An isoleucine in an acidic loop, flanked by a glutamate and close in sequence to a phenylalanine, marked this site on a cupin domain-containing protein from Halobacteria. The binder was an antibody Fv. All structures and outcomes here came from prediction, and none was checked by experiment.

Target sequence: MAEDFAVVDLEDIDQESFPESGLLHRKLTHALGCTELRVNSITLEPGQATAPHAHERQEEVYVALDGGHVQIGESIHDVAPGGVVRIGPDPTRSIRNESTDTLQTWLLFGAPPVGTIEDFGEYTMPDG

Starting Fv: VH: EVQLVESGGGLVQPGGSLRLSCAASGFTFSDALMNWVRQAPGKGLEWVGQIRSKAYDYTTHYAESVKGRFTISRDDSKNSLYLQMNSLKTEDTAVYYCARLTEENDKISLYWGQGTTVTVSS VL: DIVMTQTPLSLSVTPGQPASISCKSSQSLVMGHDMSGMNWVLQKPGQSPQRLIYEIIKRESGVPDRFSGSGSGTDFTLKISRVEAEDVGVYYCMQILRGFTFGQGTKLEIK

In silico complex, binder last:
């Protein structure tokens, strides 16, 4: 009988480095067995930021586990530890670690579970 | 095991029409982003177009060289991808491949068929 | 349109020697959470194309470790540390961010 739930600790999920940026991430969607959500975590070293991007349909929710900053459009928002950010598809977004010496981890949720290279045009860069 | 089998190639005159099919098995076809790619004799690979999954309303995109002449469609109930080619030109002569792009185990997988040959000649 | 420009267009390599192929994209291929749409494929004579490298550096299952990918931004490189006879074919860089776009191909031959 298959269970319709999963519980994971981030420490138990392999942390990988993105080849372009060196950003540390954990892929949680498969580990949790999600079918209607995409779930990841990203850990930013001091001075790191994610590439600015937008989506075609995907709504996102970010949770700043350790706090941090998010740029949405042209404005930058300071997010307290445990703070929650909802971003619709259109605004360009980028999370950033503006600290000098602390790691910052974010949980990232997206629905529908697209916005990778599986569908042409879902993920968009500002100039492209 | 994943299989993609193209069919429907043949000899056709310039200005004619031809419909290619790609039969898919071994995966959930309805979730897949499906593509057509071609290769003219002695030339490199050229993308023809794609059709998105149901989640994106089956929208299509085409290379400029075929836009307005080629139509991509799919029938998820038959696990089939189609390429309708109209107003064919000699430069459309190529081996046509269907290709599947999908995420498996947090990896983006890419699979190709064996191709079907279209010859546009008088 | 994303343009992929590949150099050289042909290589003739003595077995056991290294080979290097460069590819330049007209724009960044970053997607999602800094994922990359950059791939390398090989088409051996008489065969369909087969992927070697995805996300710039990651080898497909069964690809020997003498193949390595590198690069960032718009500049990418495929290296073969020691070319073997079975490596003969045409190598394409390929983006999958917006449709597929291929480089012109690099024909690898043994001399």
């Amino acid at each position: 009988m298959a269970e319709d739930f999963a519980v994971v600790d981030l420490e138990d999920i392999d942390q990988e480095s993105f080849p372009e940026s060196g950003l540390l991430h954990r892929k949680l969607t498969h580990a949790l067995g999600c079918t209607e959500l995409r779930v990841n975590s990203i850990t930013l070293e001091p001075g790191q930021a994610t590439a600015p991007h937008a989506h075609e349909r995907q709504e996102e929710v970010y949770v700043a586990l350790d706090g941090g900053h998010v740029q949405i459009g042209e404005s930058i928002h300071d997010v307290a530890p445990g703070g929650v950010v909802r971003i619709g598809p259109d605004p360009t977004r980028s999370i950033r670690n503006e600290s000098t010496d602390t790691l910052q981890t974010w949980l990232l949720f997206g629905a529908p579970p697209v916005g990778t290279i599986e569908d042409f045009g879902e993920y968009t860069m500002p100039d492209g | 095991e994943v299989q993609l089998v193209e069919s429907g190639g043949g000899l056709v005159q310039p200005g004619g029409s031809l419909r290619l099919s790609c039969a898919a098995s071994g995966f959930t076809f309805s979730d897949a982003l499906m593509n057509w790619v071609r290769q003219a004799p002695g030339k490199g690979l050229e993308w023809v177009g794609q059709i998105r999954s149901k989640a994106y309303d089956y929208t299509t995109h085409y290379a400029e060289s075929v836009k307005g002449r080629f139509t991509i469609s799919r029938d998820d109930s038959k696990n089939s991808l189609y390429l309708q080619m109209n107003s064919l030109k000699t430069e459309d002569t190529a081996v046509y491949y269907c290709a599947r792009l999908t995420e498996e185990n947090d990896k983006i997988s890419l699979y190709w068929g064996q191709g079907t040959t279209v010859t546009v000649s008088s | 349109d994303i343009v992929m420009t590949q150099t050289p267009l042909s290589l003739s390599v003595t077995p056991g020697q290294p080979a290097s192929i460069s590819c330049k994209s007209s724009q960044s291929l970053v997607m999602g959470h800094d994922m990359s749409g950059m791939n390398w494929v090989l088409q051996k004579p008489g065969q369909s194309p087969q992927r070697l490298i995805y996300e710039i550096i990651k080898r497909e299952s069964g690809v020997p470790d003498r193949f390595s990918g590198s690069g960032s931004g718009t500049d990418f490189t495929l290296k073969i540390s020691r070319v073997e006879a079975e490596d003969v074919g045409v190598y394409y860089c390929m983006q999958i961010l917006r449709g597929f776009t291929f480089g012109q191909g690099t024909k690898l031959e043994i001399k």

Numbering runs sequentially along each chain, not by an antibody scheme. Binder residues carry VH or VL, and all others belong to the target. Each round was built on and compared with the baseline, the best design up to that point.

Round 1 combined VH Tyr56Gln + VL Ile57Glu, and the modelled interaction got weaker. In CDR-H2, VH Tyr56 had lain against Glu56, Arg57, Val114 and Asp119 and hydrogen-bonded to Glu122, while VL Ile57 in CDR-L2 had touched Pro19. The variant could not be placed reliably, so lost packing at either position was only a possible cause.

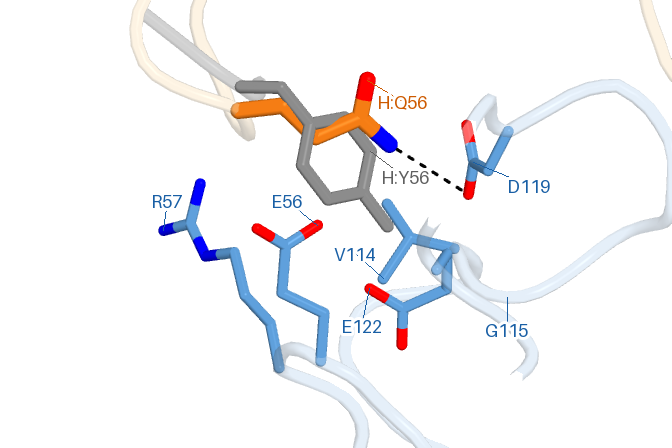
VH Tyr56Gln near target Glu56, Arg57, Asp119 and Glu122, with the old side chain gray, the new one orange and target residues blue. The close-ups each come from a single predicted structure, whose polar contacts are dashed; a bond that most other predictions lack is treated as absent in the text.

Round 2, VH Gln50Met + VL Arg98Met, left the modelled interaction about the same. Both positions, in CDR-H2 and CDR-L3 respectively, rested on Phe120 before and after, so that ring seemed to accept methionines as readily as long polar side chains. The baseline stayed.

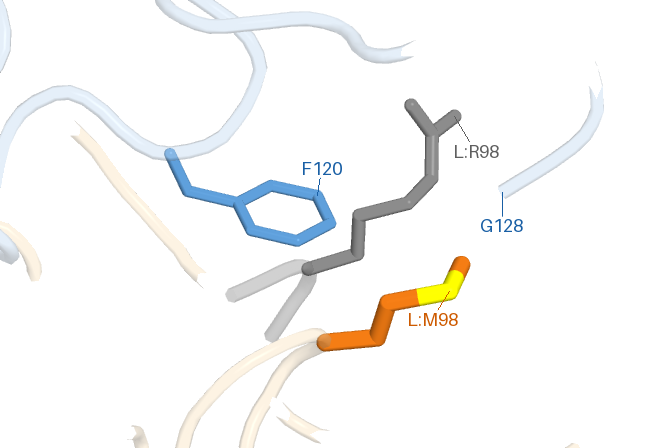
VL Arg98Met with target Phe120 and Gly128.

With VH Ser53Arg + VH Tyr56His in round 3, the modelled interaction weakened. VH Ser53 had made no lasting contact, whereas its CDR-H2 neighbour VH Tyr56 had reached both Arg57 and the acidic loop. No dependable pose emerged to show whether the smaller ring or the bulky arginine was responsible.

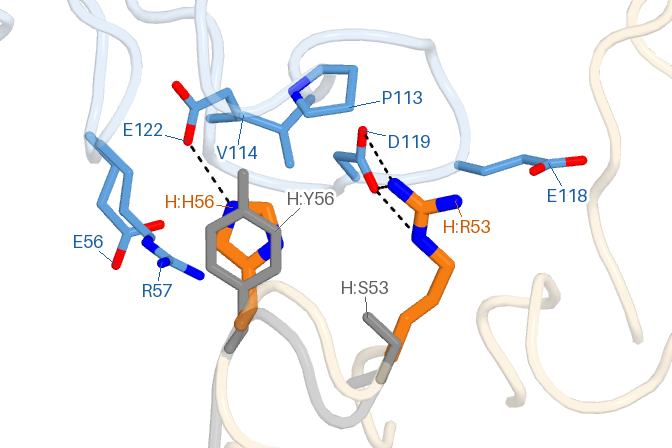
VH Ser53Arg + VH Tyr56His beside target Glu56, Arg57, Glu118 and Asp119.

Round 4 tried VH Gln50Leu + VL Met35Trp, with little change in the modelled interaction. VH Leu50 kept the contact with Phe120, and in CDR-L1 the tryptophan lay on Ile117 where the methionine had met Thr116. Trading one contact for another apparently gained nothing, and neither mutation was kept.

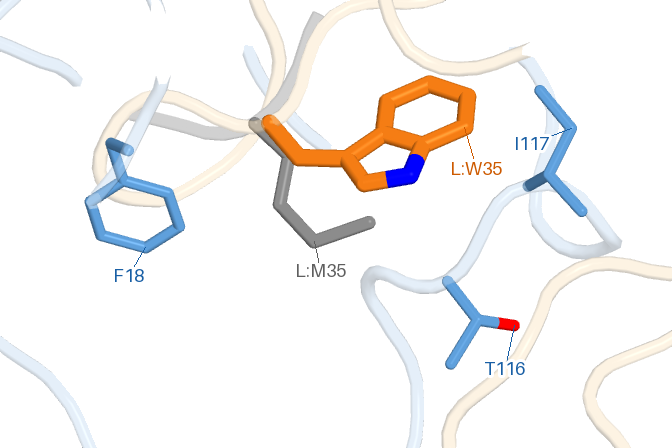
VL Met35Trp with target Phe18, Thr116 and Ile117.

VL Gly32Thr, alone in round 5, made the modelled interaction weaker. This CDR-L1 glycine had hydrogen-bonded to Tyr123 through its backbone, and the variant had no trustworthy placement. A beta-branched residue may have been unable to adopt the loop shape that glycine allowed.

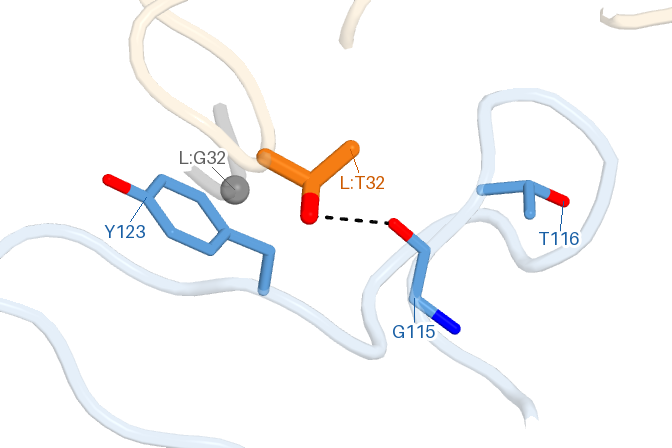
VL Gly32Thr near target Gly115, Thr116 and Tyr123.

Round 6 paired VH Asn105Arg + VL Asp34Ile, and the modelled interaction got much stronger. In CDR-L1, VL Asp34 had touched Phe18 and hydrogen-bonded to the Ala51 backbone; the isoleucine settled against His25 and Ile42 instead. In CDR-H3, VH Arg105 leaned on His30, which the asparagine had only grazed. Several contacts with Phe120 disappeared. A nonpolar side chain probably suited the strand surface around Ile42 better than a carboxylate, which is costly to bury, though the mutations were not tested apart. This became the baseline.

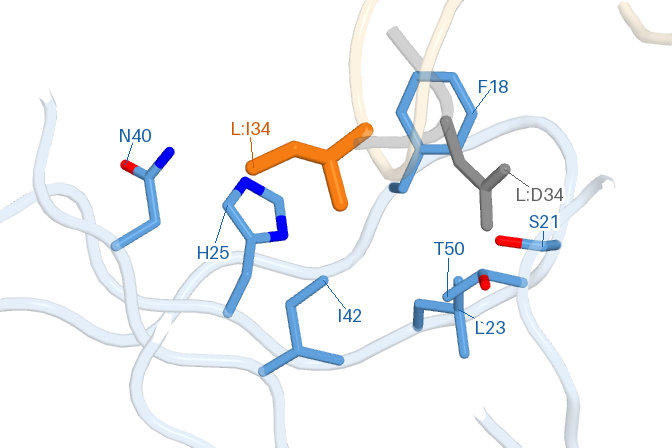
VL Asp34Ile among target Phe18, His25, Asn40 and Ile42.

After VH Tyr56Val in round 7, the modelled interaction was much weaker. The tyrosine had been resting on Glu56 and Arg57, and without it no convincing pose was found. This single mutation showed that the position mattered, presumably because valine lacked the ring's reach and broad face.

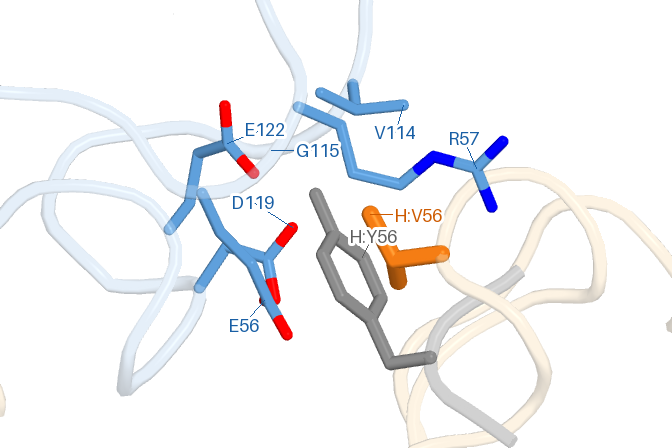
VH Tyr56Val with target Glu56, Arg57, Val114 and Asp119.

Round 8 tested VL Lys58Val and gave a weaker modelled interaction. The CDR-L2 lysine had formed a salt bridge with Glu16 while sitting near the like charge of Lys27. Valine held no stable contact, which suggested that the salt bridge had been worth more than the repulsion cost.

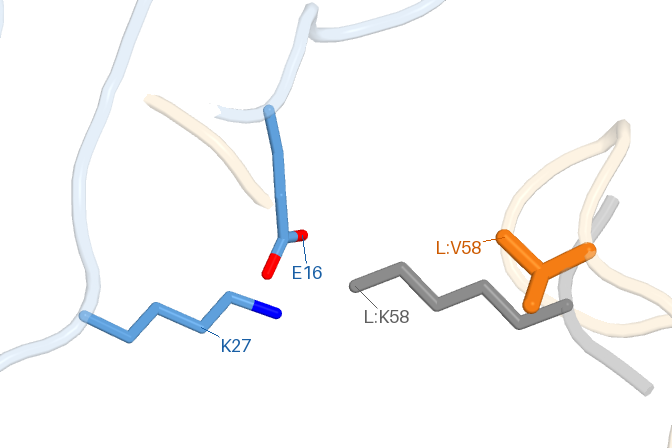
VL Lys58Val with target Glu16 and Lys27.

In round 9, VH Tyr56Ile + VH Arg100Gln weakened the modelled interaction. The isoleucine met Glu118 in place of the tyrosine's Glu56 and Arg57, and VH Asp106 lost contacts with Lys27 and His30. VH position 100, in CDR-H3, had no consistent target contact in either form. Losing the ring may have hurt, as may removing a positive charge from a binder facing an acidic loop.

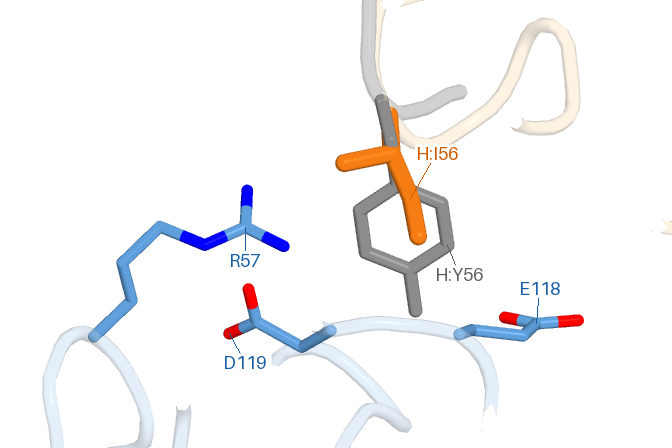
VH Tyr56Ile near target Arg57, Glu118 and Asp119, with the old binder laid onto the new pose.

Round 10 introduced VH Leu33Phe + VH Leu101His, and the modelled interaction became far weaker. VH Leu33 in CDR-H1 had only brushed Glu118, and VH Leu101 in CDR-H3 had no regular partner. Those contacts did not explain so large a loss, and the variant's pose was too uncertain to interpret.

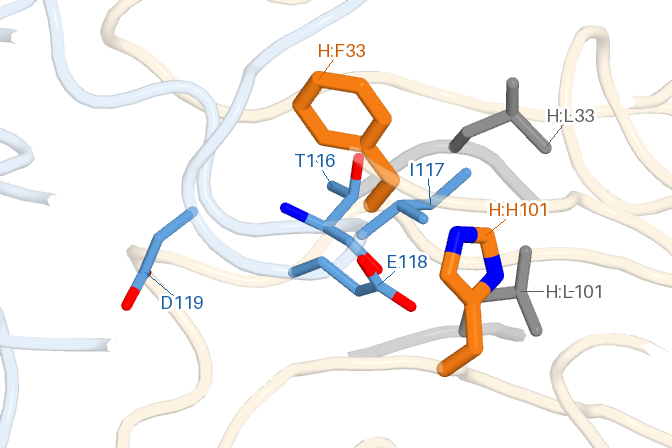
VH Leu33Phe + VH Leu101His beside target Thr116, Ile117, Glu118 and Asp119.

In round 11, VL Ile34Phe + VL Leu97Lys strengthened the modelled interaction. The phenylalanine kept His25 and Ile42 and also reached Phe18 and Asn40. In CDR-L3, the lysine gave up the leucine's contact with Phe120. Fuller coverage of the strand surface was the likelier explanation, although neither mutation was isolated. Both entered the baseline.

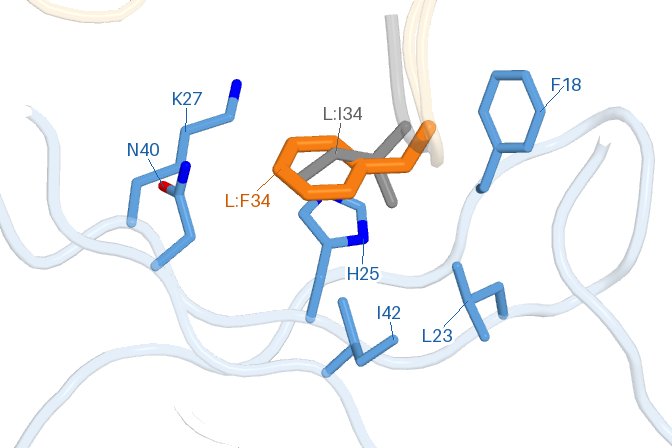
VL Ile34Phe among target Phe18, His25, Asn40 and Ile42.

Round 12 tested VL His33Asp and gave a stronger modelled interaction. The CDR-L1 histidine had lain against His53 and Leu108. Aspartate formed a salt bridge with Arg38 and a hydrogen bond with His53, which apparently outweighed its closeness to the negative Glu60. The mutation was carried forward.

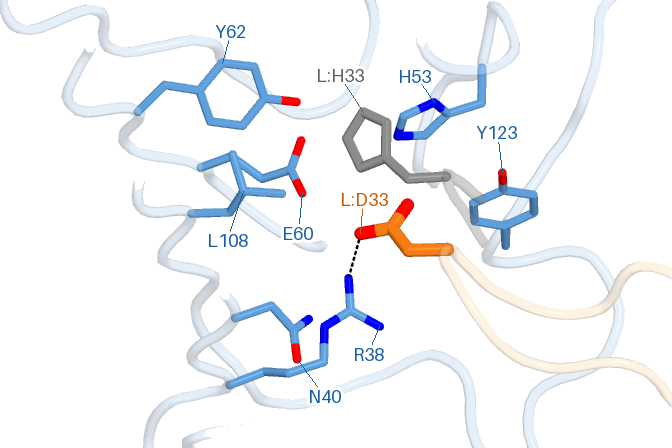
VL His33Asp with target Arg38, His53, Glu60 and Leu108.

VH Arg105Asn + VL Phe34Asp, in round 13, made the modelled interaction much weaker. VH Asn105 retained the arginine's hydrogen bond and packing with His30, but VL Asp34 held only Phe18, losing His25, Asn40 and Ile42. The binder also shifted, and VH Ser53 let go of Glu118. The contacts pointed to VL position 34 as the larger influence, without proving it.

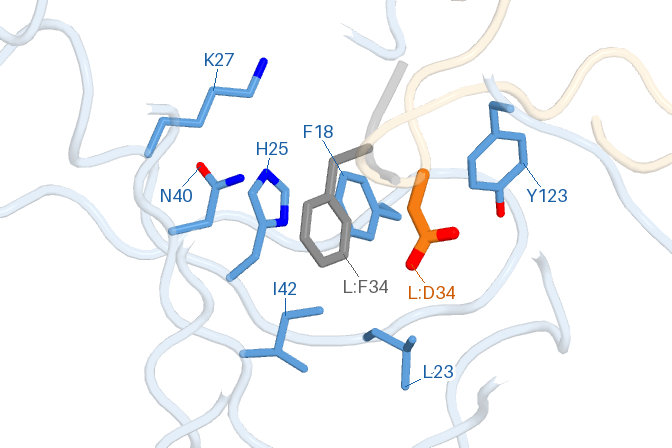
VL Phe34Asp among target Phe18, His25, Asn40 and Ile42.

Round 14 brought VL Val30Met + VL Ile56Ala, and the modelled interaction weakened sharply. In CDR-L1, the methionine kept Tyr123 and Met125 and exchanged Glu20 for Phe18 and Ala51. In CDR-L2, the alanine kept Pro19 but likewise lost Glu20. Thinner packing around that target loop may have been the cause, despite the methionine's new neighbours.

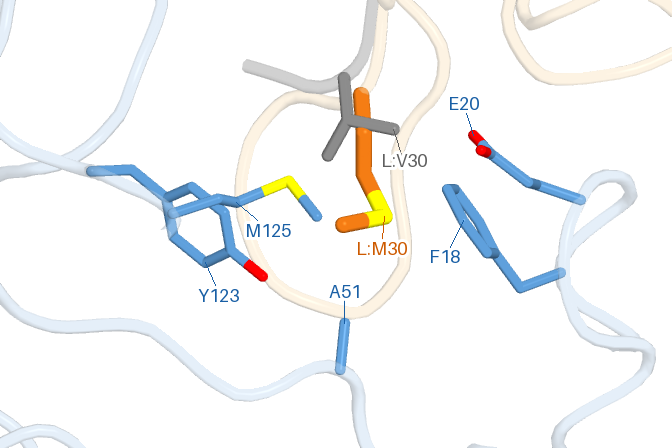
VL Val30Met with target Phe18, Glu20, Ala51, Tyr123 and Met125.

With VH Ser53Met + VL Gly32Ser in round 15, the modelled interaction got weaker. VH Ser53 had hydrogen-bonded to Glu118 through both backbone and side chain, whereas methionine scarcely reached it. VL Ser32 sat more firmly on Tyr123 than glycine had, but VL Asp33 lost its bond to His53 and VL Phe34 lost Phe18. Either the missing hydroxyl or a disturbed CDR-L1 could have accounted for the result.

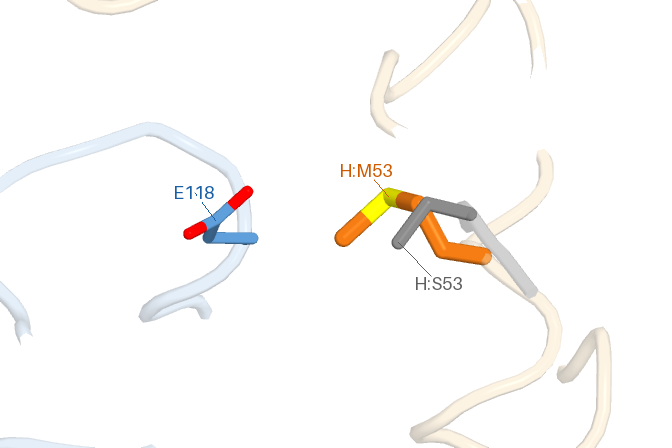
VH Ser53Met near target Glu118, with the old binder laid onto the new pose.

The best design was the baseline from round 12, with a modelled interaction much stronger than that of the starting Fv. It differed from the start by VH Asn105Arg + VL His33Asp + VL Asp34Phe + VL Leu97Lys, and its interface was predicted with confidence.

Final Fv: VH: EVQLVESGGGLVQPGGSLRLSCAASGFTFSDALMNWVRQAPGKGLEWVGQIRSKAYDYTTHYAESVKGRFTISRDDSKNSLYLQMNSLKTEDTAVYYCARLTEERDKISLYWGQGTTVTVSS VL: DIVMTQTPLSLSVTPGQPASISCKSSQSLVMGDFMSGMNWVLQKPGQSPQRLIYEIIKRESGVPDRFSGSGSGTDFTLKISRVEAEDVGVYYCMQIKRGFTFGQGTKLEIK

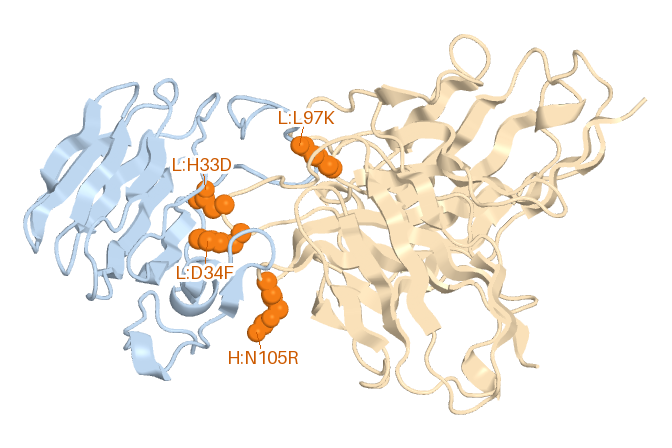
The whole final complex, with the target pale blue, the binder pale orange and side chains that differ from the start as orange spheres.

Overall, the predictions favored a CDR-L1 matched to the target's strands: a large nonpolar side chain, preferably phenylalanine, at VL 34 against Phe18, His25, Asn40 and Ile42, aspartate at VL 33 for Arg38 and His53, and glycine at VL 32. They also favored keeping branched nonpolar residues at VL 30, 56 and 57 around Pro19 and Glu20, though these were only changed in pairs, and lysine at VL 58 for Glu16.

At the acidic loop, the best model had tyrosine at VH 56, now on Thr116, Glu118 and Asp119, and serine at VH 53 bonded to Glu118. Aliphatic side chains at VH 33, 101 and 108 and VL 31 surrounded Ile117. VH Arg105 met His30, and VL Lys97 ended up beside VL Arg98 on Phe120, a ring that seemed tolerant of different neighbours. The predictions argued against aspartate at VL 34, replacing the VH 56 tyrosine, adding a side chain at VL 32, removing the VL 58 charge, and putting rings at VH 33 and 101 together.